# Substitutions in a minibinder against a Swt1-like HEPN domain protein

The target was a Swt1-like HEPN domain-containing protein from Bacillaceae.

Target sequence: MNTTEFMKEAYGVLYEIETGLRQYIELTMKTTYGVGWFIKAPLTMKYKPYTKHFDNFDYHELISMLRAYSCFDDIPKGVYSQLLMTVPTRNKIAHCKIVNEAEKVELQDTYKLLLKYISLPDEIIS

Starting binder sequence: ENYYVRILRRYLKKLKKLLKELKKFRKKYGASEEILALIGQTIFHIIKIEPILFVADSPGKILEDDFLEDFTQDVIDSYKVIKKQFKEVQAKN

All structures and binding outcomes reported here were computed, not measured.

## 1. Phe44Leu + Ile47Val

Phe44Leu + Ile47Val was a large predicted loss for binding relative to the starting design. In the binder's second helix, Phe44 had rested against target Tyr47 and Lys48, and Ile47 against target Arg67 and Ala68. The variant could not be placed reliably on the target. Both replacements were smaller hydrophobic residues, suggesting that side-chain size mattered at one or both positions.

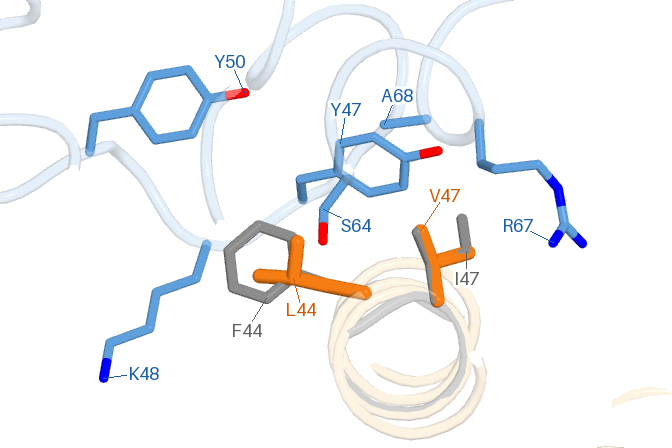
Phe44Leu + Ile47Val laid onto the earlier pose near target Tyr47, Lys48, Arg67 and Ala68, with old side chains gray, new ones orange and target residues blue. In every panel, a dashed line is a polar contact in that particular model; a bond that most other predictions lack is treated as absent in the text.

## 2. Glu33Asp + Leu63Ile

Glu33Asp + Leu63Ile was computed to be destabilizing for binding. The shorter Asp33 lost the salt bridge from the second helix to target Lys46, perhaps for lack of reach. In the loop after that helix, Leu63 had grazed target Val87 and Pro88, whereas Ile63 made no lasting contact. Neighbouring Glu64 also lost its hydrogen bond to target His95.

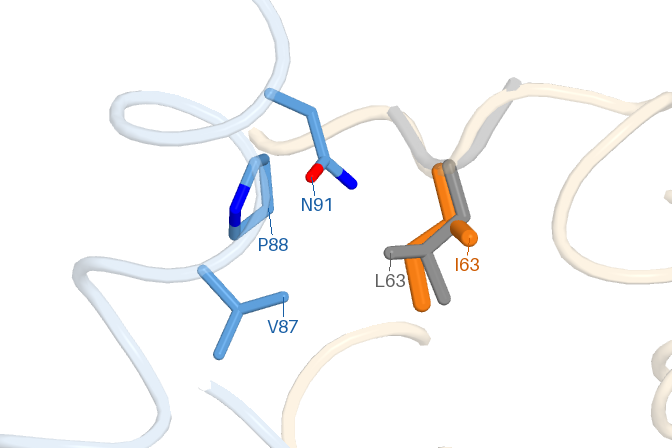
Leu63Ile with target Val87, Pro88 and Asn91.

## 3. Phe44Val + Phe67Leu

The predicted consequence of Phe44Val + Phe67Leu for complex formation was a large loss. Phe67, in the binder's third helix, had lain against target His60, Val87 and Asn91. With this ring and that of Phe44 both removed, no dependable binding mode emerged. The smaller aliphatic side chains probably covered too little target surface.

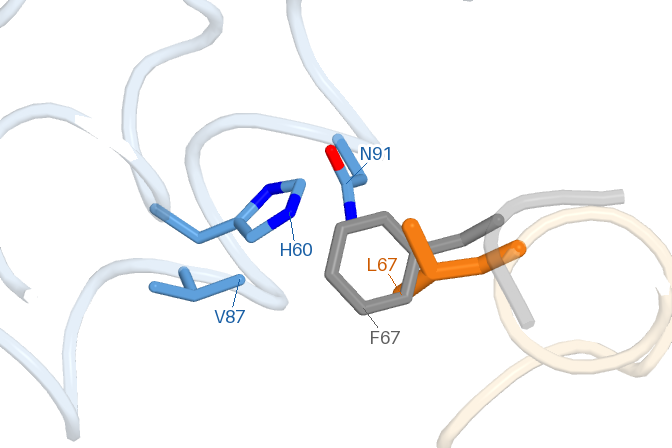
Phe67Leu with target His60, Val87 and Asn91.

## 4. Lys28Glu + Gln41Ser

Modelled with the target, Lys28Glu + Gln41Ser appeared to be a much weaker binder and had no well-defined placement. Lys28, in the first helix, had made no persistent target contact. Gln41, in the second, had hydrogen-bonded to target Lys46 backbone to backbone, which serine could also do in principle. The contacts therefore did not explain the result, and the starting sequence remained the working design.

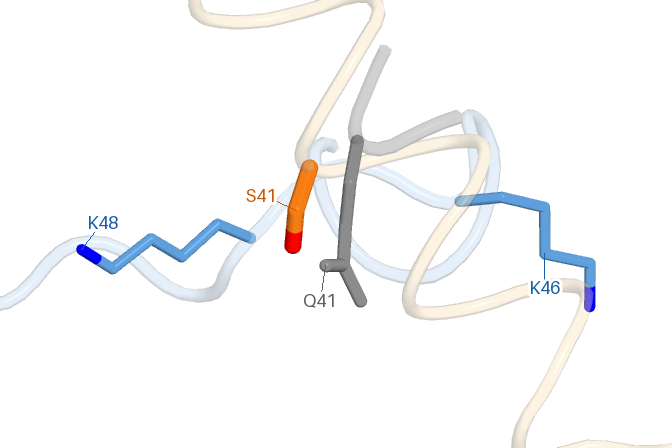
Gln41Ser with target Lys46 and Lys48.

## 5. Thr42Ser + Ser58Thr

Thr42Ser + Ser58Thr was a predicted gain for binding. Position 42, in the second helix, did not engage the target in either form. In the loop, Thr58 kept the contact Ser58 had made with target Met85, and binder Val55 now reached that methionine too. Threonine's extra methyl group may have suited this nonpolar patch, although its effect was not isolated. This variant became the working design.

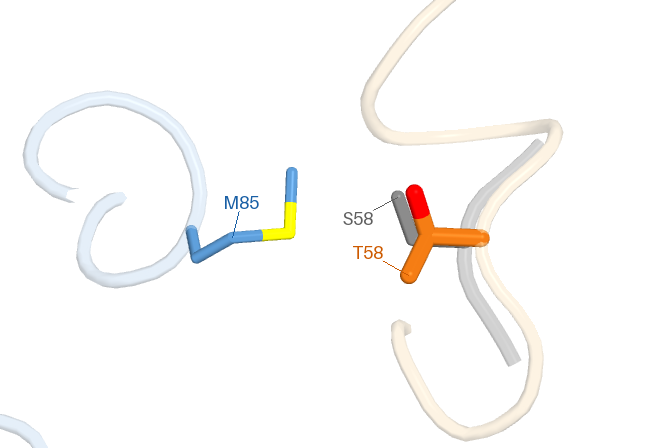
Ser58Thr with target Met85.

## 6. His45Gln + Pro51Asp

His45Gln + Pro51Asp was computed to be strongly stabilizing for binding. Both positions lay in the second helix, and neither His45 nor Gln45 held a target contact. Pro51 had leaned against target Tyr80 and Leu84. Asp51 preserved those contacts while adding hydrogen bonds to target Ser64 and Tyr80 and a salt bridge to target Arg67. The carboxylate plausibly satisfied polar groups that proline could not, and removing proline may also have eased the helix.

The binder shifted as well. Its Phe44 left target Tyr47 and gained target Phe57 and Ser64, its Leu38 picked up Tyr47, and its Val55 lost target Met85. Both substitutions were carried into the working design.

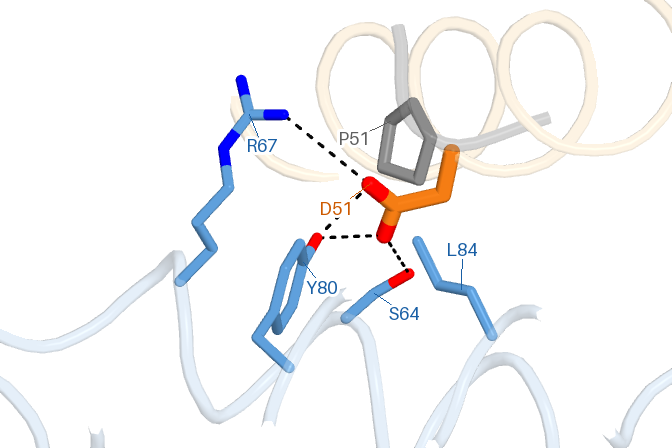
Pro51Asp with target Ser64, Arg67, Tyr80 and Leu84.

## 7. Lys14Arg + Tyr29His

Lys14Arg + Tyr29His made no appreciable difference to predicted complex formation. Both positions sat in the first helix, without sustained target contact before or after. Elsewhere, binder Gln41 gained target Tyr50, binder Phe44 gained target Ala68, and binder Leu38 lost target Tyr47. The working design was retained.

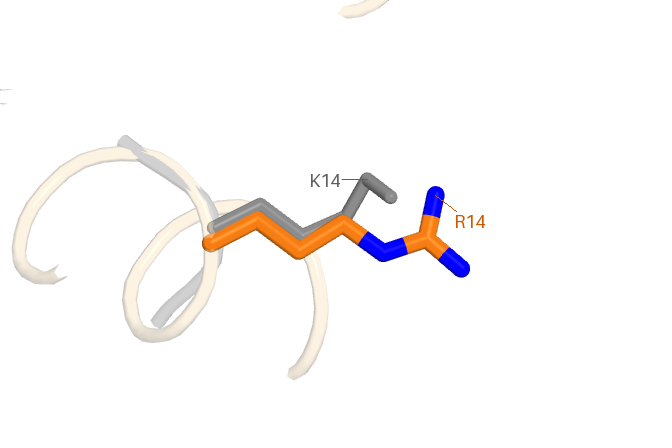
Lys14Arg, with no target residue close enough to be drawn.

## 8. Gly40Lys + Val55Gln

The modelled Gly40Lys + Val55Gln variant was seemingly a much weaker binder, and its position on the target was uncertain. In the second helix, Gly40 had just brushed target Leu43, while Val55 had nestled against target Leu84 and Pro88. A long, charged lysine may have crowded the first site, or a polar glutamine may have mismatched the hydrophobic second one.

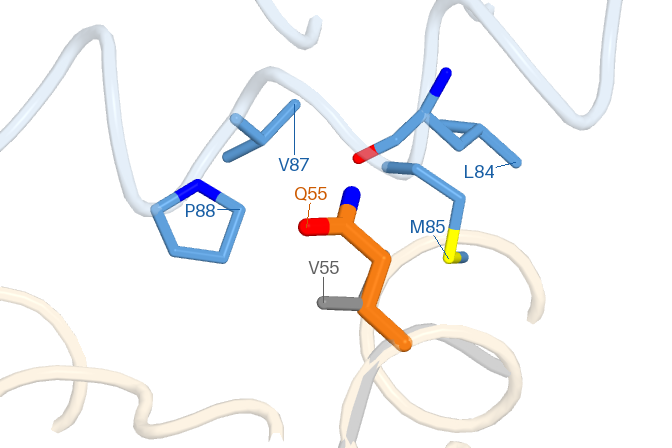
Gly40Lys + Val55Gln laid onto the earlier pose, showing Val55Gln near target Leu84, Met85, Val87 and Pro88.

## 9. Phe44Asn + Phe67Arg

Phe44Asn + Phe67Arg was a large predicted loss for binding. In the working design, Phe44 sat among target Phe57, Glu61, Ser64 and Met65, and Phe67 still covered target His60, Val87 and Asn91. No credible complex was obtained with the polar replacements, which were probably poor substitutes for broad, nonpolar rings.

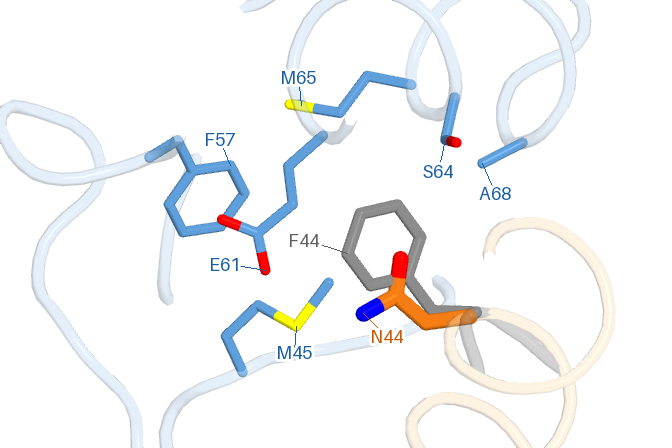
Phe44Asn laid onto the earlier pose near target Phe57, Glu61, Ser64 and Met65.

## 10. Glu34Asp + Phe67Leu

Glu34Asp + Phe67Leu was computed to be strongly destabilizing for binding. Asp34, in the second helix, lost the contact Glu34 had made with target Tyr47, and Leu67 only skimmed target His60, Val87 and Asn91. The binder moved, with Phe44 trading target Phe57 and Ser64 for Tyr47 and Ala68. As in variant 3, leucine seemed too small for the Phe67 site, though it was again one of a pair of substitutions.

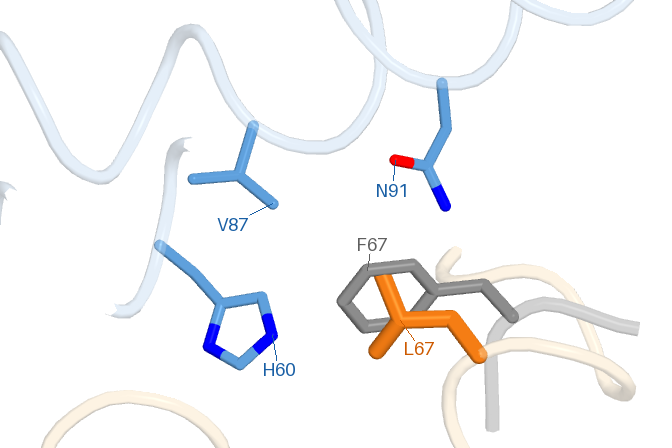
Phe67Leu with target His60, Val87 and Asn91.

## 11. Leu38Phe + Gly40Ala

Leu38Phe + Gly40Ala left predicted complex formation essentially unchanged. In the second helix, Phe38 met target Tyr47 more loosely than Leu38 had, while the methyl group of Ala40 made firmer contact with target Leu43. Binder Val81 also gained target Pro49. These changes may have offset one another or simply mattered little, and they were not kept.

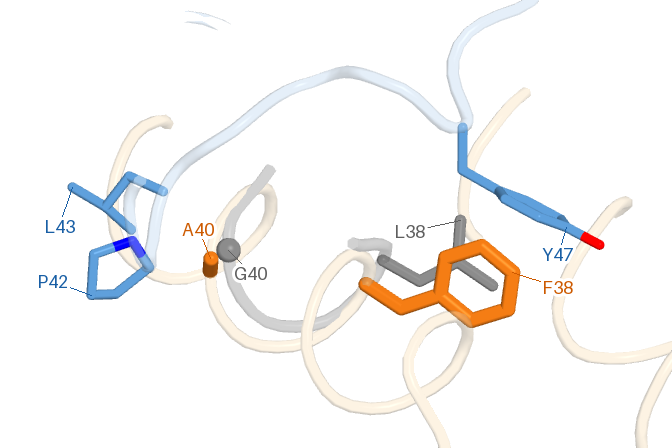
Leu38Phe + Gly40Ala with target Pro42, Leu43 and Tyr47.

## 12. Ile47Asp + Ile52Thr

In the model, Ile47Asp + Ile52Thr appeared to bind much more weakly and found no convincing placement. Ile47 had fitted against target Ser64, Arg67 and Ala68, and Ile52, further along the second helix, against target His60. Although aspartate at position 47 might have paired with target Arg67, the result suggested that hydrophobic bulk was needed at one or both sites.

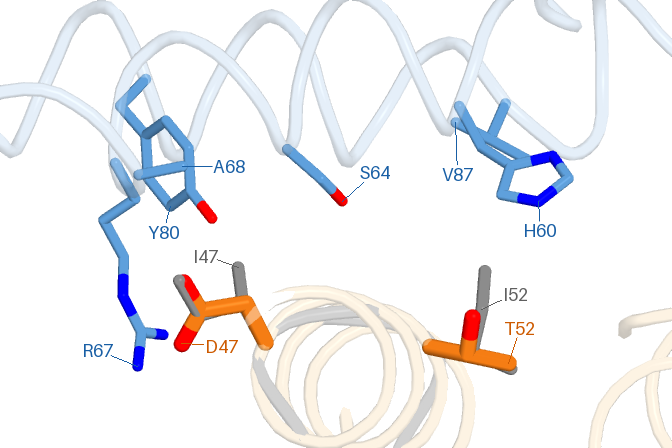
Ile47Asp + Ile52Thr laid onto the earlier pose near target His60, Ser64, Arg67 and Ala68.

## 13. Glu50Trp + Ile62Gln

Glu50Trp + Ile62Gln was a large predicted loss for binding. Trp50, in the second helix, gave up the salt bridge to target Arg67 and made no steady contact in return. In the loop, Gln62 touched target Pro88 only lightly, as Ile62 had. Binder Leu38 and Gln85 both lost target Tyr47. The missing salt bridge, the bulky tryptophan and the more polar loop were all possible causes.

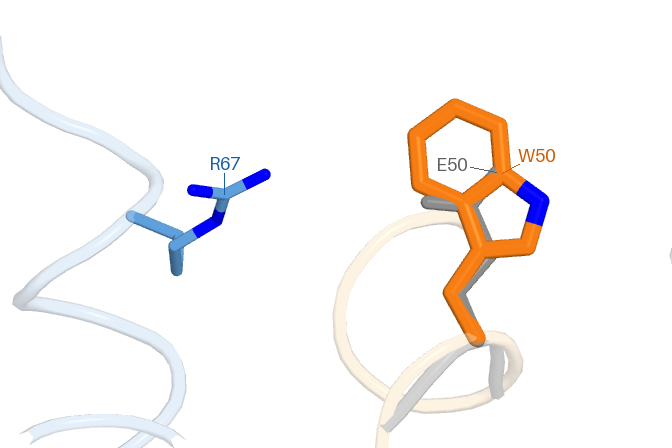
Glu50Trp with target Arg67.

## 14. Ala37Tyr + Ile43Lys

Ala37Tyr + Ile43Lys was computed to be destabilizing for binding. In the second helix, Ala37 had sat against target Tyr47, whereas Tyr37 lay against target Lys46, as binder Leu36 now did. Position 43 stayed off the target. Binder Phe44 again exchanged target Phe57 and Ser64 for Tyr47 and Ala68. Tyrosine may have been too large for alanine's place, or lysine may have disturbed the binder's own packing.

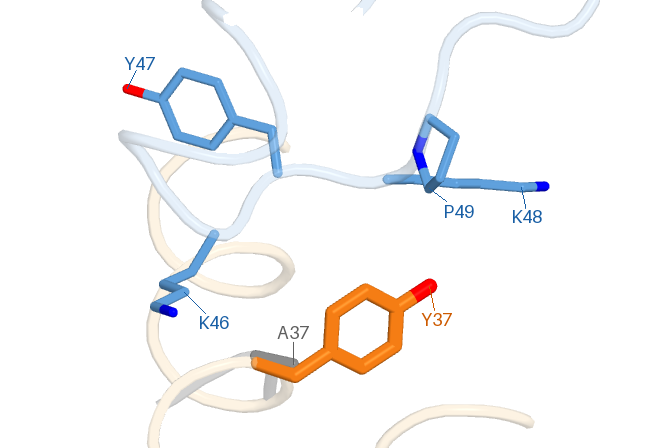
Ala37Tyr, with the old binder laid onto the new pose, near target Lys46, Tyr47, Lys48 and Pro49.

## 15. Ile47Val + Ile52Val

For Ile47Val + Ile52Val, the predicted effect on complex formation was a large loss. Val47 retained only a glancing contact with target Arg67, and Val52 no longer reached target His60. The binder shifted, and its Phe44 lost target Phe57 and Ser64. Since valine is hydrophobic but a carbon shorter than isoleucine, these sites seemed to depend on reach as well as nonpolar character.

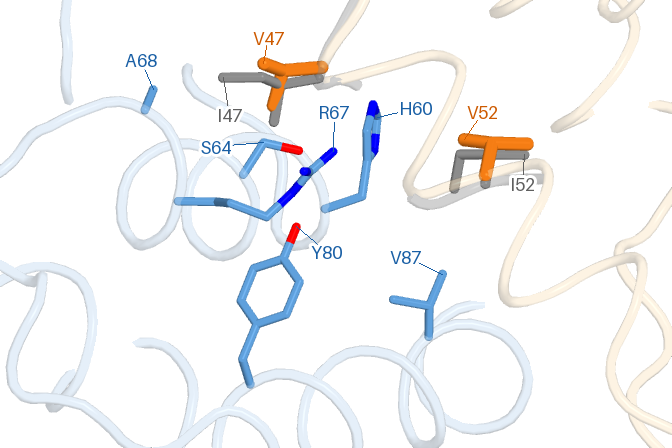
Ile47Val + Ile52Val with target His60, Ser64, Arg67 and Ala68.

## 16. Glu33Arg + Phe44Asn

The Glu33Arg + Phe44Asn variant, modelled on the target, was seemingly a much weaker binder. Charge reversal at position 33 removed the salt bridge to target Lys46. Asn44 contacted target Tyr47 instead of the site formed by Phe57, Glu61, Ser64 and Met65, and binder Ile47 lost target Ser64 and Ala68. The Phe44 ring may thus have helped to seat its neighbours.

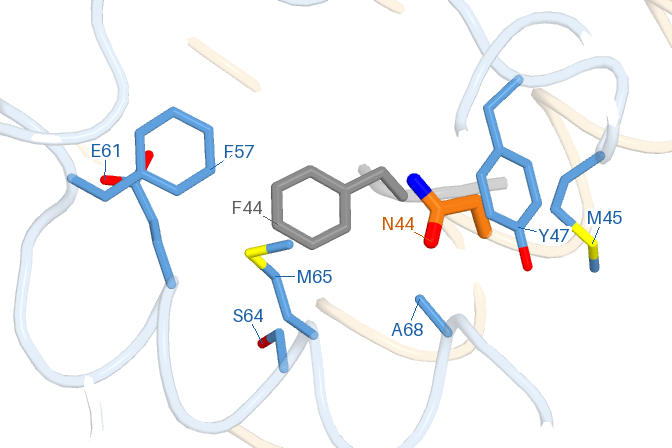
Phe44Asn with target Tyr47, Phe57, Glu61, Ser64 and Met65.

## 17. Glu50Lys + Glu64Gln

Glu50Lys + Glu64Gln was predicted to have little effect on binding and was not adopted. Lys50 lost the salt bridge to target Arg67. In the loop, Gln64 stayed against target Lys97, with a hydrogen bond replacing the salt bridge. Both ion pairs therefore appeared dispensable, perhaps because Asp51 could still pair with target Arg67. This made the lost salt bridge an unlikely sole explanation for variant 13.

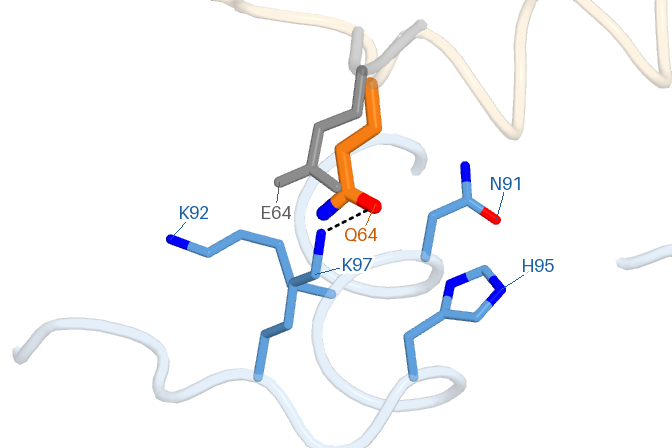
Glu64Gln with target Asn91, Lys92, His95 and Lys97.

## 18. Glu34Ile + Gly40Ser

Glu34Ile + Gly40Ser was computed to be neutral for binding and was not kept. Ile34 preserved the contact with target Tyr47, suggesting that this position needed no charge. Ser40 settled against target Pro42 and Leu43, so position 40 again accepted a small side chain. Binder Leu38 lost target Tyr47, as it had in other neutral variants.

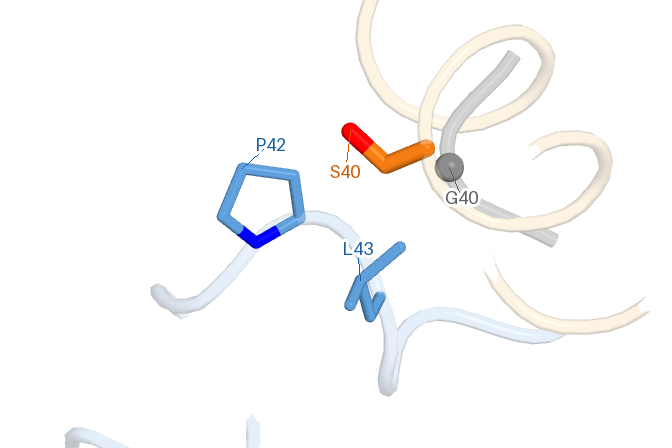
Gly40Ser with target Pro42 and Leu43.

## Resulting design and interface requirements

The best design was variant 6, carrying Thr42Ser + His45Gln + Pro51Asp + Ser58Thr. It was predicted to bind far better than the starting design, and its interface was modelled with confidence.

Final binder sequence: ENYYVRILRRYLKKLKKLLKELKKFRKKYGASEEILALIGQSIFQIIKIEDILFVADTPGKILEDDFLEDFTQDVIDSYKVIKKQFKEVQAKN

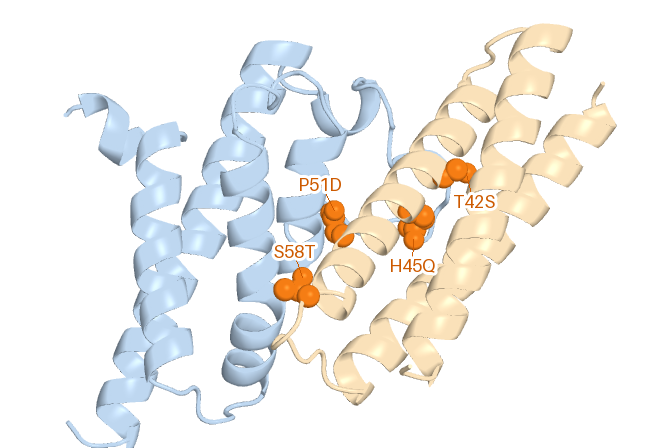
The whole final complex, with the target pale blue, the binder pale orange and side chains that differ from the start as orange spheres.

Because substitutions came in pairs, the preferences at single positions remained inferences. The predictions favored large hydrophobic anchors on the binder: Phe44 against target Phe57 and Met65, Ile47 against target Ser64, Arg67 and Ala68, Ile52 against target His60, and Phe67 against target His60, Val87 and Asn91. Nonpolar Val55 suited target Leu84 and Pro88, and Thr58 suited target Met85. Binder Phe54 and Lys61 also engaged this patch but were never varied.

Among polar contacts, the predictions favored Asp51 facing target Ser64, Arg67 and Tyr80, and Glu33 facing target Lys46. The acidic charges at binder positions 34, 50 and 64 appeared optional, and glycine, alanine or serine fitted position 40. The changes to avoid, by these predictions, were smaller or more polar anchors, shortening or charge reversal of Glu33, and possibly bulky residues at positions 37, 40 and 50.